# Tuning a nanobody against Neisseria single-stranded DNA-binding protein

The target is single-stranded DNA-binding protein from Neisseria: MPYLNRIEVMGNLGKDPELRYLANQTPVTTISLAYTEKWRDKATNEPRERIEWFTVVLYGKQAETVCRYMKKGDCLWVAGKMQSRRYGHHGVEKTVYEIIAGEMQIIHTKQQGETAAGLDYL

The starting nanobody, numbered sequentially along its chain, is: EVQLVESGGGLVQPGRSLTLSCAASGFTFRTSIMGWYRQAPGKQRELVALIDDGGAAYADSVKGRFTISRDNAKNSIYLQMNSLRPEDTALYYCAKMPPPYDVSEEDDAEYWGQGTQVTVSS

Predicted starting complex, target first:
């Protein structure tokens, strides 16, 4: 059976990223991206806003780049796949969802624009 | 910096109720997985409940008696403990769980509060 799993999000970091390493020494970082959606209510004509948070996991050079150049509030575009996993301990477990990044691009950083360019596109 | 401050513990009779509170700061609360742990004298610390935006999960020993809840506006989680038993006597800890990722071997807390004592005795 053919299958497809792709998700794209552009949003703002919820906190400063922190770099970690797997047992095989692969760099990894997990970030939270805030995606803000705005529209107008058709029934009341009032502006509406919704913020959706996405958990994103980046590996390797992408993880290093994000941790090196980005801070809370900076804007990142990511594309990858949505993945679920079990989280918890014996008998107390939840299913959690995360985006596994395949591609990313730094869109804006508050510190300056020296790294805000398409040079980090993968 | 991450801070977790528990309150609401005390001495109660079997069959009675208590509500524990935990005020959190220093991280993006809404997208975090939070939990309650407890440690009875001479025993290992054990996970009691987990909560995130997708809902809650409980240890078998407390299902039907305990309810974890969350208030994003107050950056707080709560543990409503009903039908308390002497076996529930423990130091109860609020915990922030690490971000999920697909290579985690243990899902243990990354930050802990100081704990609040709950004593259930006749």
């Amino acid at each position: 059976m053919p299958y497809l799993n792709r998700i794209e999000v552009m949003g703002n970091l919820g906190k400063d990223p922190e770099l970690r390493y797997l047992a095989n020494q692969t760099p990894v970082t997990t970030i939270s991206l805030a995606y803000t959606e705005k529209w107008r209510d058709k029934a009341t004509n009032e502006p509406r806003e919704r913020i959706e948070w996405f958990t994103v996991v980046l590996y390797g050079k992408q993880a290093e780049t994000v941790c090196r150049y980005m801070k809370k509030g900076d804007c990142l575009w990511v594309a990858g796949k949505m993945q679920s996993r079990r989280y918890g301990h014996h008998g107390v477990e939840k299913t959690v969802y995360e985006i596994i990044a395949g591609e990313m691009q730094i869109i804006h950083t508050k510190q300056q624009g020296e790294t805000a360019a398409g040079l980090d596109y993968l | 910096e991450v801070q977790l401050v528990e309150s609401g513990g005390g001495l109660v009779q079997p069959g009675r109720s208590l509500t524990l509170s935990c005020a959190a700061s220093g991280f993006t609360f809404r997208t975090s997985i939070m939990g309650w742990y407890r440690q009875a004298p001479g025993k290992q610390r054990e996970l009691v409940a987990l909560i995130d935006d997708g809902g809650a999960a409980y240890a078998d020993s407390v299902k039907g008696r305990f309810t974890i809840s969350r208030d994003n506006a107050k950056n707080s989680i709560y543990l409503q403990m009903n039908s308390l038993r002497p076996e529930d006597t423990a130091l109860y800890y609020c915990a922030k769980m690490p971000p999920p990722y697909d290579v985690s071997e243990e899902d243990d807390a990354e930050y802990w509060g100081q704990g609040t004592q709950v004593t259930v005795s006749s």

All structures and binding effects here are computed predictions, untested by experiment.

## 1. Can isoleucine replace a CDR3 proline?

Mutating the binder's Pro98 to Ile is predicted to impair binding. The proline rests against target Tyr87 and hydrogen-bonds to it through the backbone. With isoleucine, no reliable binding pose emerges, perhaps because the proline ring helps shape this loop.

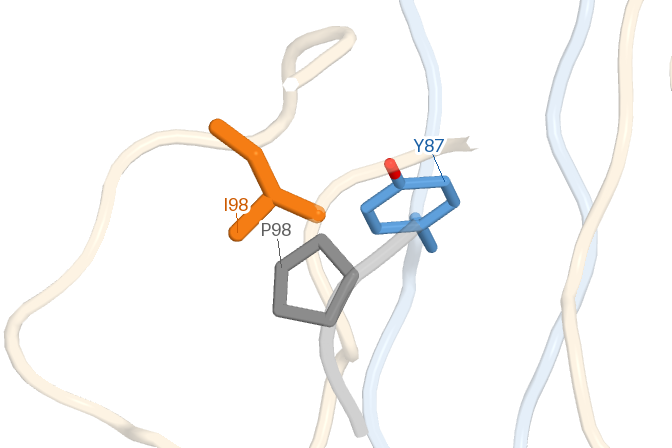
Pro98 to Ile beside target Tyr87, with the old side chain gray, the new one orange and target residues blue. In every panel, a dashed line is a polar contact in that particular model; the text follows the consensus of the predictions, so the two can differ.

## 2. What does a longer acid do in CDR3?

With Asp102 to Glu, predicted affinity rises, and this design becomes the baseline. Aspartate hydrogen-bonds to target Tyr59, whereas glutamate forms a salt bridge with target Arg20. The extra methylene plausibly brings the charges together, outweighing the contacts that binder Tyr101 loses with that arginine.

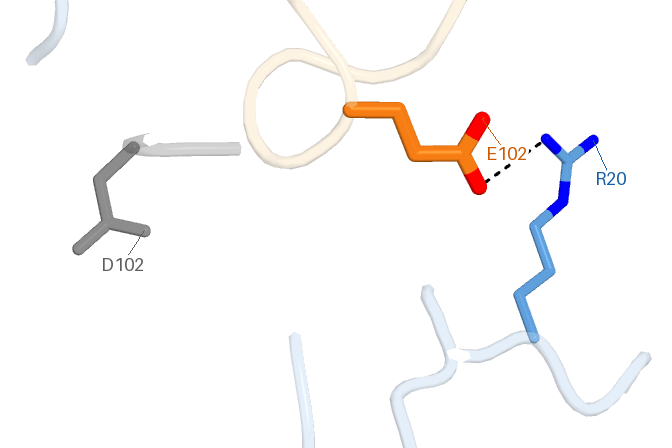
Asp102 to Glu near target Arg20, with the old binder overlaid on the new pose.

## 3. Does position 101 need its ring?

Predicted affinity falls on changing Tyr101 to Ser. This CDR3 tyrosine covers the target's hydrophobic Leu22, Val28 and Val57, while serine reaches only Val57. Binder Glu102 picks up a contact with Val28, apparently too little to compensate.

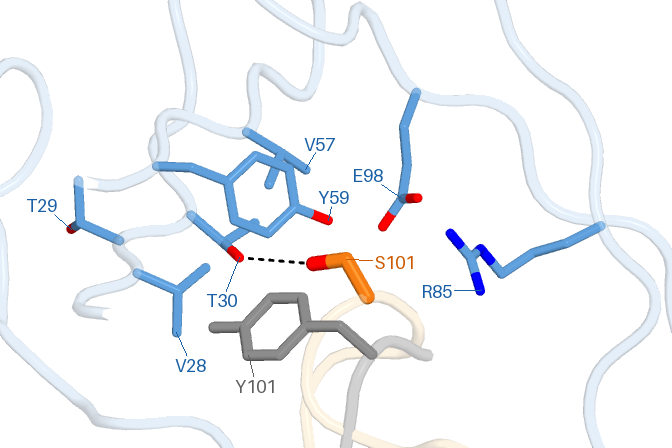
Tyr101 to Ser among target residues including Val28, Val57 and Tyr59.

## 4. What if CDR1 and CDR2 change together?

Combining Phe27 to Gln, Thr28 to Glu, Asp52 to Trp and Ala59 to Ile is predicted to impair binding severely, leaving no dependable pose. In the baseline, binder Thr28 touches target Lys15, and binder Asp52 pairs with target Lys94. Tryptophan cannot supply that salt bridge, though any of the four mutations could contribute.

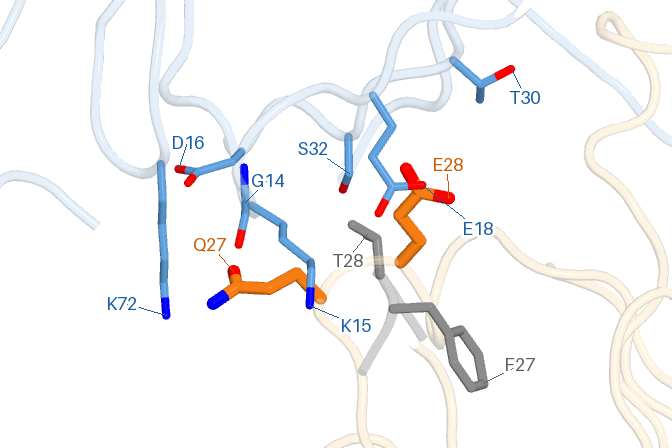
Thr28 to Glu and Phe27 to Gln, overlaid on the earlier pose near target Gly14, Lys15 and Asp16.

## 5. How does leucine fare at position 98?

Pro98 to Leu makes predicted affinity fall. The backbone hydrogen bond to target Tyr87 survives, so the contacts don't explain the drop. A more flexible CDR3 is one possibility.

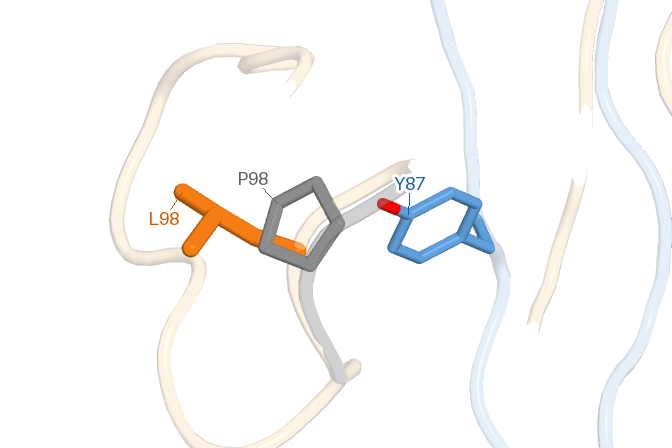
Pro98 to Leu beside target Tyr87.

## 6. Can position 33 be more polar?

After Ile33 to Thr, predicted affinity falls sharply and the binder's placement becomes uncertain. This CDR1 isoleucine lies against target Tyr87. Threonine is similarly branched but smaller and polar, which suggests that the tyrosine needs a substantial hydrophobic partner.

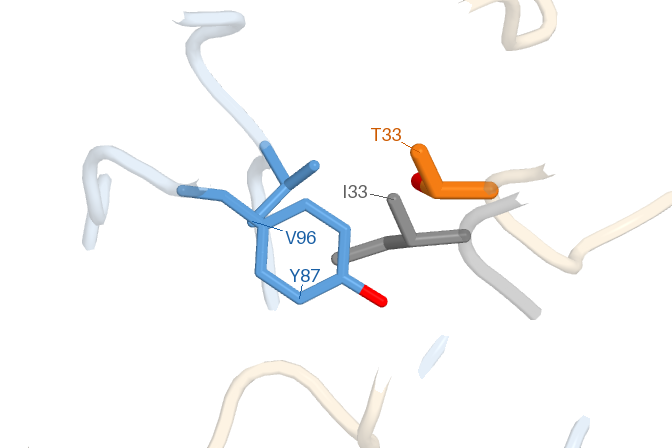
Ile33 to Thr near target Tyr87 and Val96.

## 7. Does an aromatic ring suit position 98?

Pro98 to Phe is predicted to impair binding greatly. Proline's backbone bonds to target Tyr87, but the variant has no trustworthy pose to compare. The bulky ring may be hard to accommodate in this stretch of CDR3.

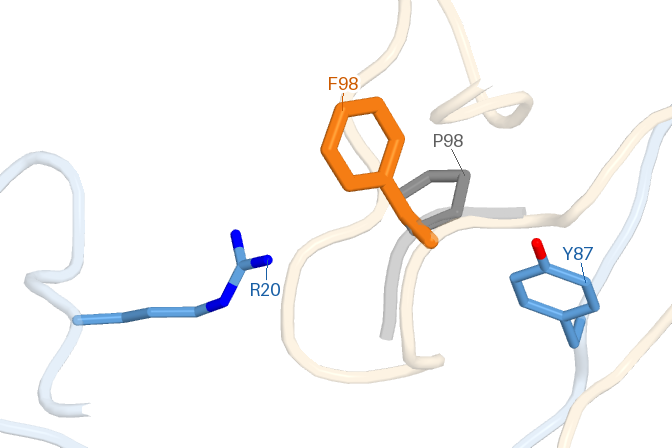
Pro98 to Phe near target Arg20 and Tyr87.

## 8. What about changing two glycines and two hydrophobic residues?

This round makes Gly26 to Asp, Phe27 to Leu and Ile33 to Ala in CDR1, plus Gly54 to Ala in CDR2. Predicted affinity falls steeply, with no clear pose. Of the original residues, only Ile33 has substantial target contact, at Tyr87. Shortening it echoes round 6, although its effect isn't isolated here.

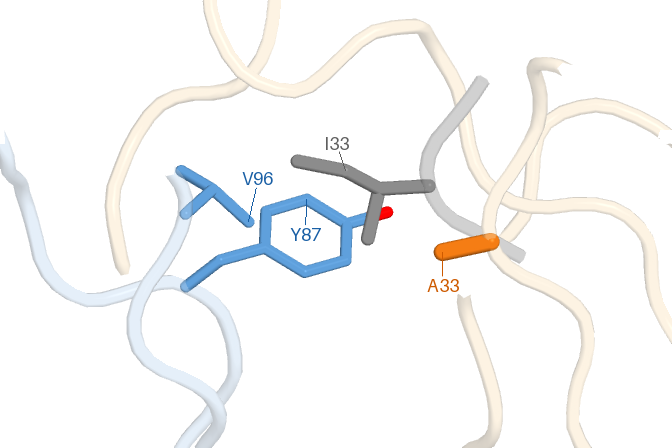
Ile33 to Ala near target Tyr87 and Val96.

## 9. What do new charges in CDR2 and CDR3 bring?

Together, Gly55 to Asp, Pro98 to Arg, Val103 to Ala and Ser104 to Thr are predicted to impair binding. Asp55 gains a salt bridge to target Lys94, Arg98 and Ala103 retain contacts with target Tyr87, and Thr104 stays off the interface. However, CDR1 shifts its contacts, losing some packing against target Ser32 and Trp53, which may outweigh the new bridge.

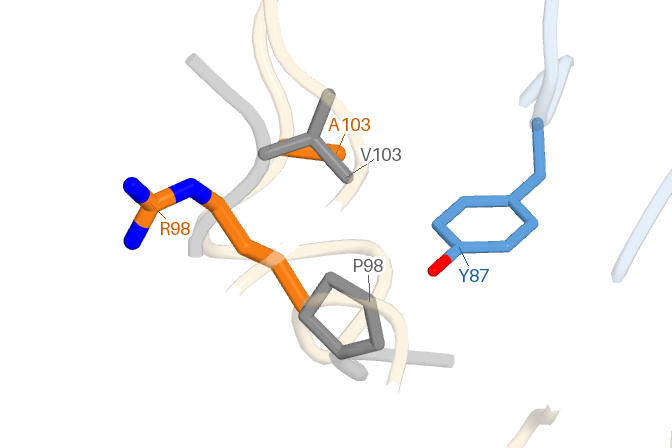
Pro98 to Arg and Val103 to Ala beside target Tyr87.

## 10. How does serine at 101 behave with other polar mutations?

With Gly55 to Asp, Tyr101 to Ser, Ser104 to Thr and Asp107 to Asn, predicted affinity falls a long way. The complex cannot be modeled reliably. Losing the ring that covers target Leu22, Val28 and Val57 may contribute, since the other three positions make little or no target contact in the baseline.

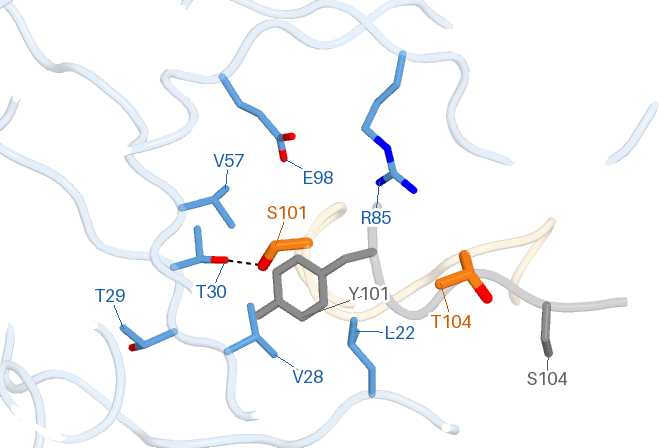
Tyr101 to Ser and Ser104 to Thr, with target residues including Leu22, Val28 and Val57.

## 11. What happens when mutations span CDR3?

Pro98 to Leu, Tyr101 to Ser, Glu106 to Asp and Asp108 to Tyr are jointly predicted to improve binding, and all four enter the baseline.

Where Asp108 has no stable contact, Tyr108 lies along target Tyr87, Gly88 and His89 and hydrogen-bonds to the Gly88 backbone. Binder Ser101 touches target Val57 and bonds to target Tyr59 and Glu98. Binder Leu98 keeps its backbone bond, and Asp106 remains out of contact. Because Leu98 and Ser101 are each unfavorable alone, Tyr108 is a plausible source of the gain, but this round cannot separate the four.

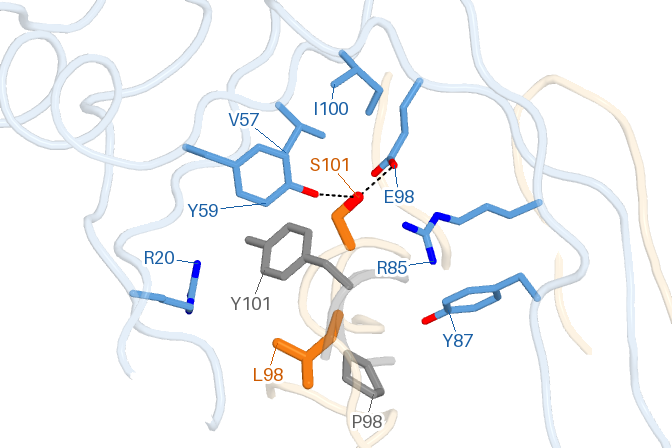
Tyr101 to Ser and Pro98 to Leu, with target residues including Val57, Tyr59, Tyr87 and Glu98.

## 12. Is there room for a ring at position 31?

Thr31 to Phe makes predicted affinity rise and is carried forward. This CDR1 threonine touches target Ser32 and Trp53, hydrogen-bonding to the serine. Phenylalanine gives up the bond but touches both residues and extends to target Gly14 and Lys15. The broader packing seems to repay that loss, along with several contacts lost by binder Thr28.

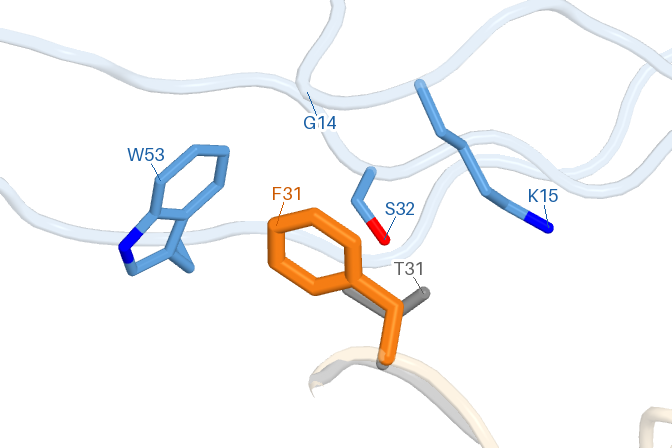
Thr31 to Phe near target Gly14, Lys15, Ser32 and Trp53, with the old binder overlaid on the new pose.

## 13. Can an aliphatic side chain fill the same site?

Changing Phe31 to Ile is predicted to impair binding markedly. Isoleucine still meets target Ser32 and Trp53 but misses Gly14 and Lys15, and binder Leu50 loses contact with target Lys94. Hydrophobicity alone appears insufficient without the ring's shape and reach.

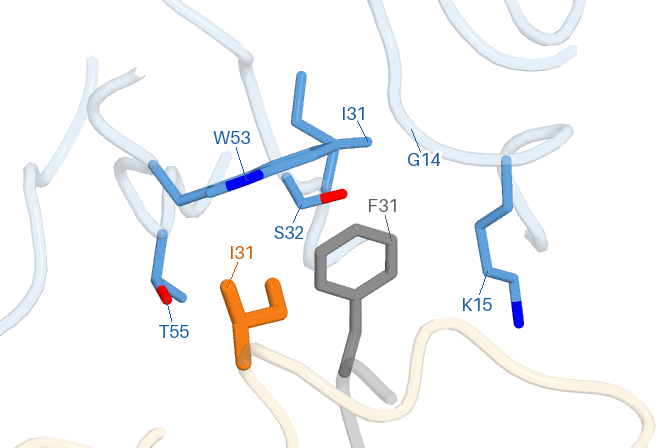
Phe31 to Ile among target residues including Gly14, Lys15, Ser32 and Trp53.

## 14. Does acid length matter in the remodeled CDR3?

Reverting Glu102 to Asp makes predicted affinity fall. Both acids form a salt bridge with target Arg20, but glutamate also touches target Val28 and hydrogen-bonds to the side chain and backbone of target Thr30. Aspartate loses these extras, and neighboring binder Ser101 changes partners. As in round 2, reach seems to matter beyond charge.

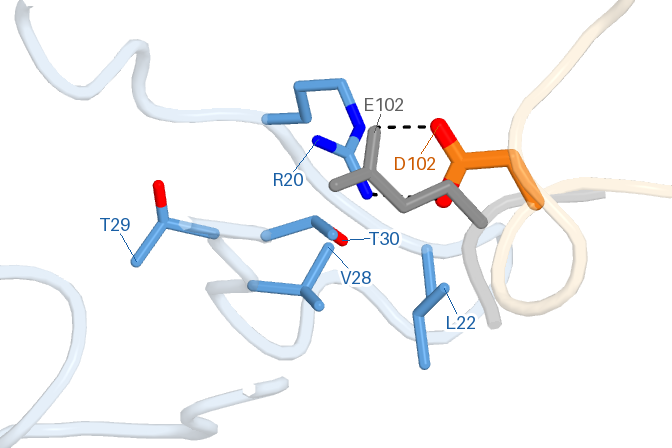
Glu102 to Asp near target Arg20, Val28 and Thr30.

## 15. How do added arginines affect the interface?

The combination of Ile33 to Arg, Asp52 to Tyr, Ala56 to Arg and Tyr58 to Arg is predicted to impair binding heavily, and yields no credible pose. It replaces a hydrophobic partner of target Tyr87, removes the acid paired with target Lys94 and adds positive charge near that lysine. Any of these could be responsible.

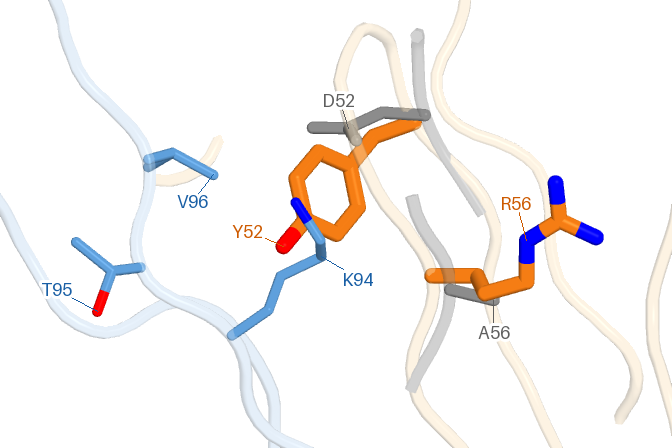
Asp52 to Tyr and Ala56 to Arg, overlaid on the earlier pose near target Lys94, Thr95 and Val96.

## 16. What does a hydroxyl do to the ring at 31?

With Phe31 to Tyr, predicted affinity falls sharply. Like isoleucine, tyrosine retains target Ser32 and Trp53 but loses Gly14 and Lys15. Its hydroxyl may crowd the site or be costly to bury, displacing the ring.

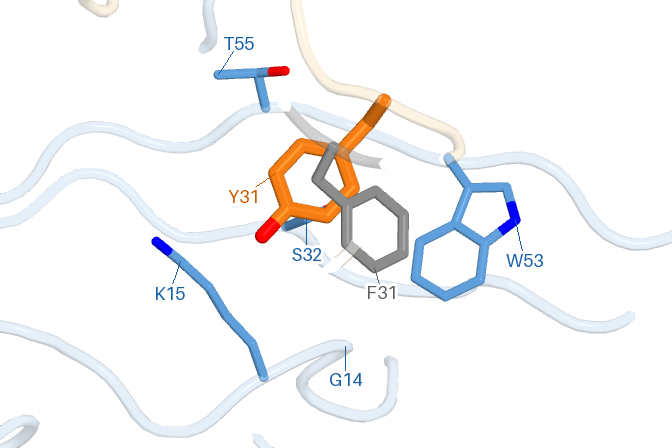
Phe31 to Tyr near target Gly14, Lys15, Ser32 and Trp53.

## 17. What if position 108 is trimmed?

Tyr108 to Ala is predicted to impair binding. Alanine only grazes target Tyr87, giving up the packing against Gly88 and His89 and the backbone hydrogen bond. The binder's framework also loosens, as Tyr37 loses target His89 and Leu47 loses its bond to target His90. This single mutation supports a role for Tyr108 in the gain of round 11.

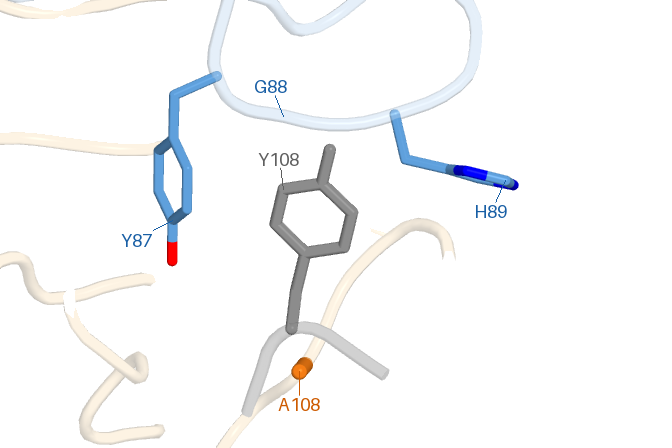
Tyr108 to Ala beside target Tyr87, Gly88 and His89.

## What does this target want from a binder?

The best design comes from round 12, with predicted affinity far above the start. It carries Thr31 to Phe, Pro98 to Leu, Tyr101 to Ser, Asp102 to Glu, Glu106 to Asp and Asp108 to Tyr.

Its sequence is: EVQLVESGGGLVQPGRSLTLSCAASGFTFRFSIMGWYRQAPGKQRELVALIDDGGAAYADSVKGRFTISRDNAKNSIYLQMNSLRPEDTALYYCAKMLPPSEVSEDDYAEYWGQGTQVTVSS

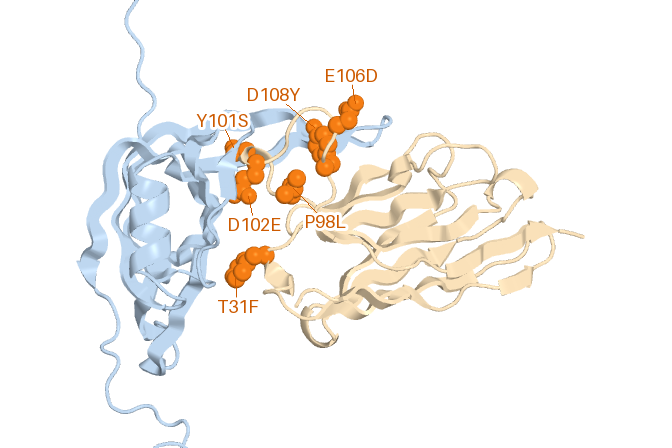
The final complex, with the target pale blue, the binder pale orange and side chains that differ from the start as orange spheres.

The predictions favor phenylalanine at binder position 31, spanning target Gly14, Lys15, Ser32 and Trp53. They favor glutamate at 102, long enough to engage target Arg20 and Thr30, and tyrosine at 108 along target Tyr87 to His89. Hydrophobic Ile33 is also worth keeping against target Tyr87. In the modeled complex, binder Tyr37, Leu47 and Leu50 hold the target's His89 to Lys94 stretch, and binder Asp52 pairs with Lys94, though none is tested alone.

The predictions disfavor isoleucine or tyrosine at 31, threonine at 33, the shorter acid at 102 and alanine at 108. Replacing Pro98 or shrinking Tyr101 in isolation is also unfavorable: Leu98 and Ser101 appear in an improved design only alongside Asp106 and Tyr108.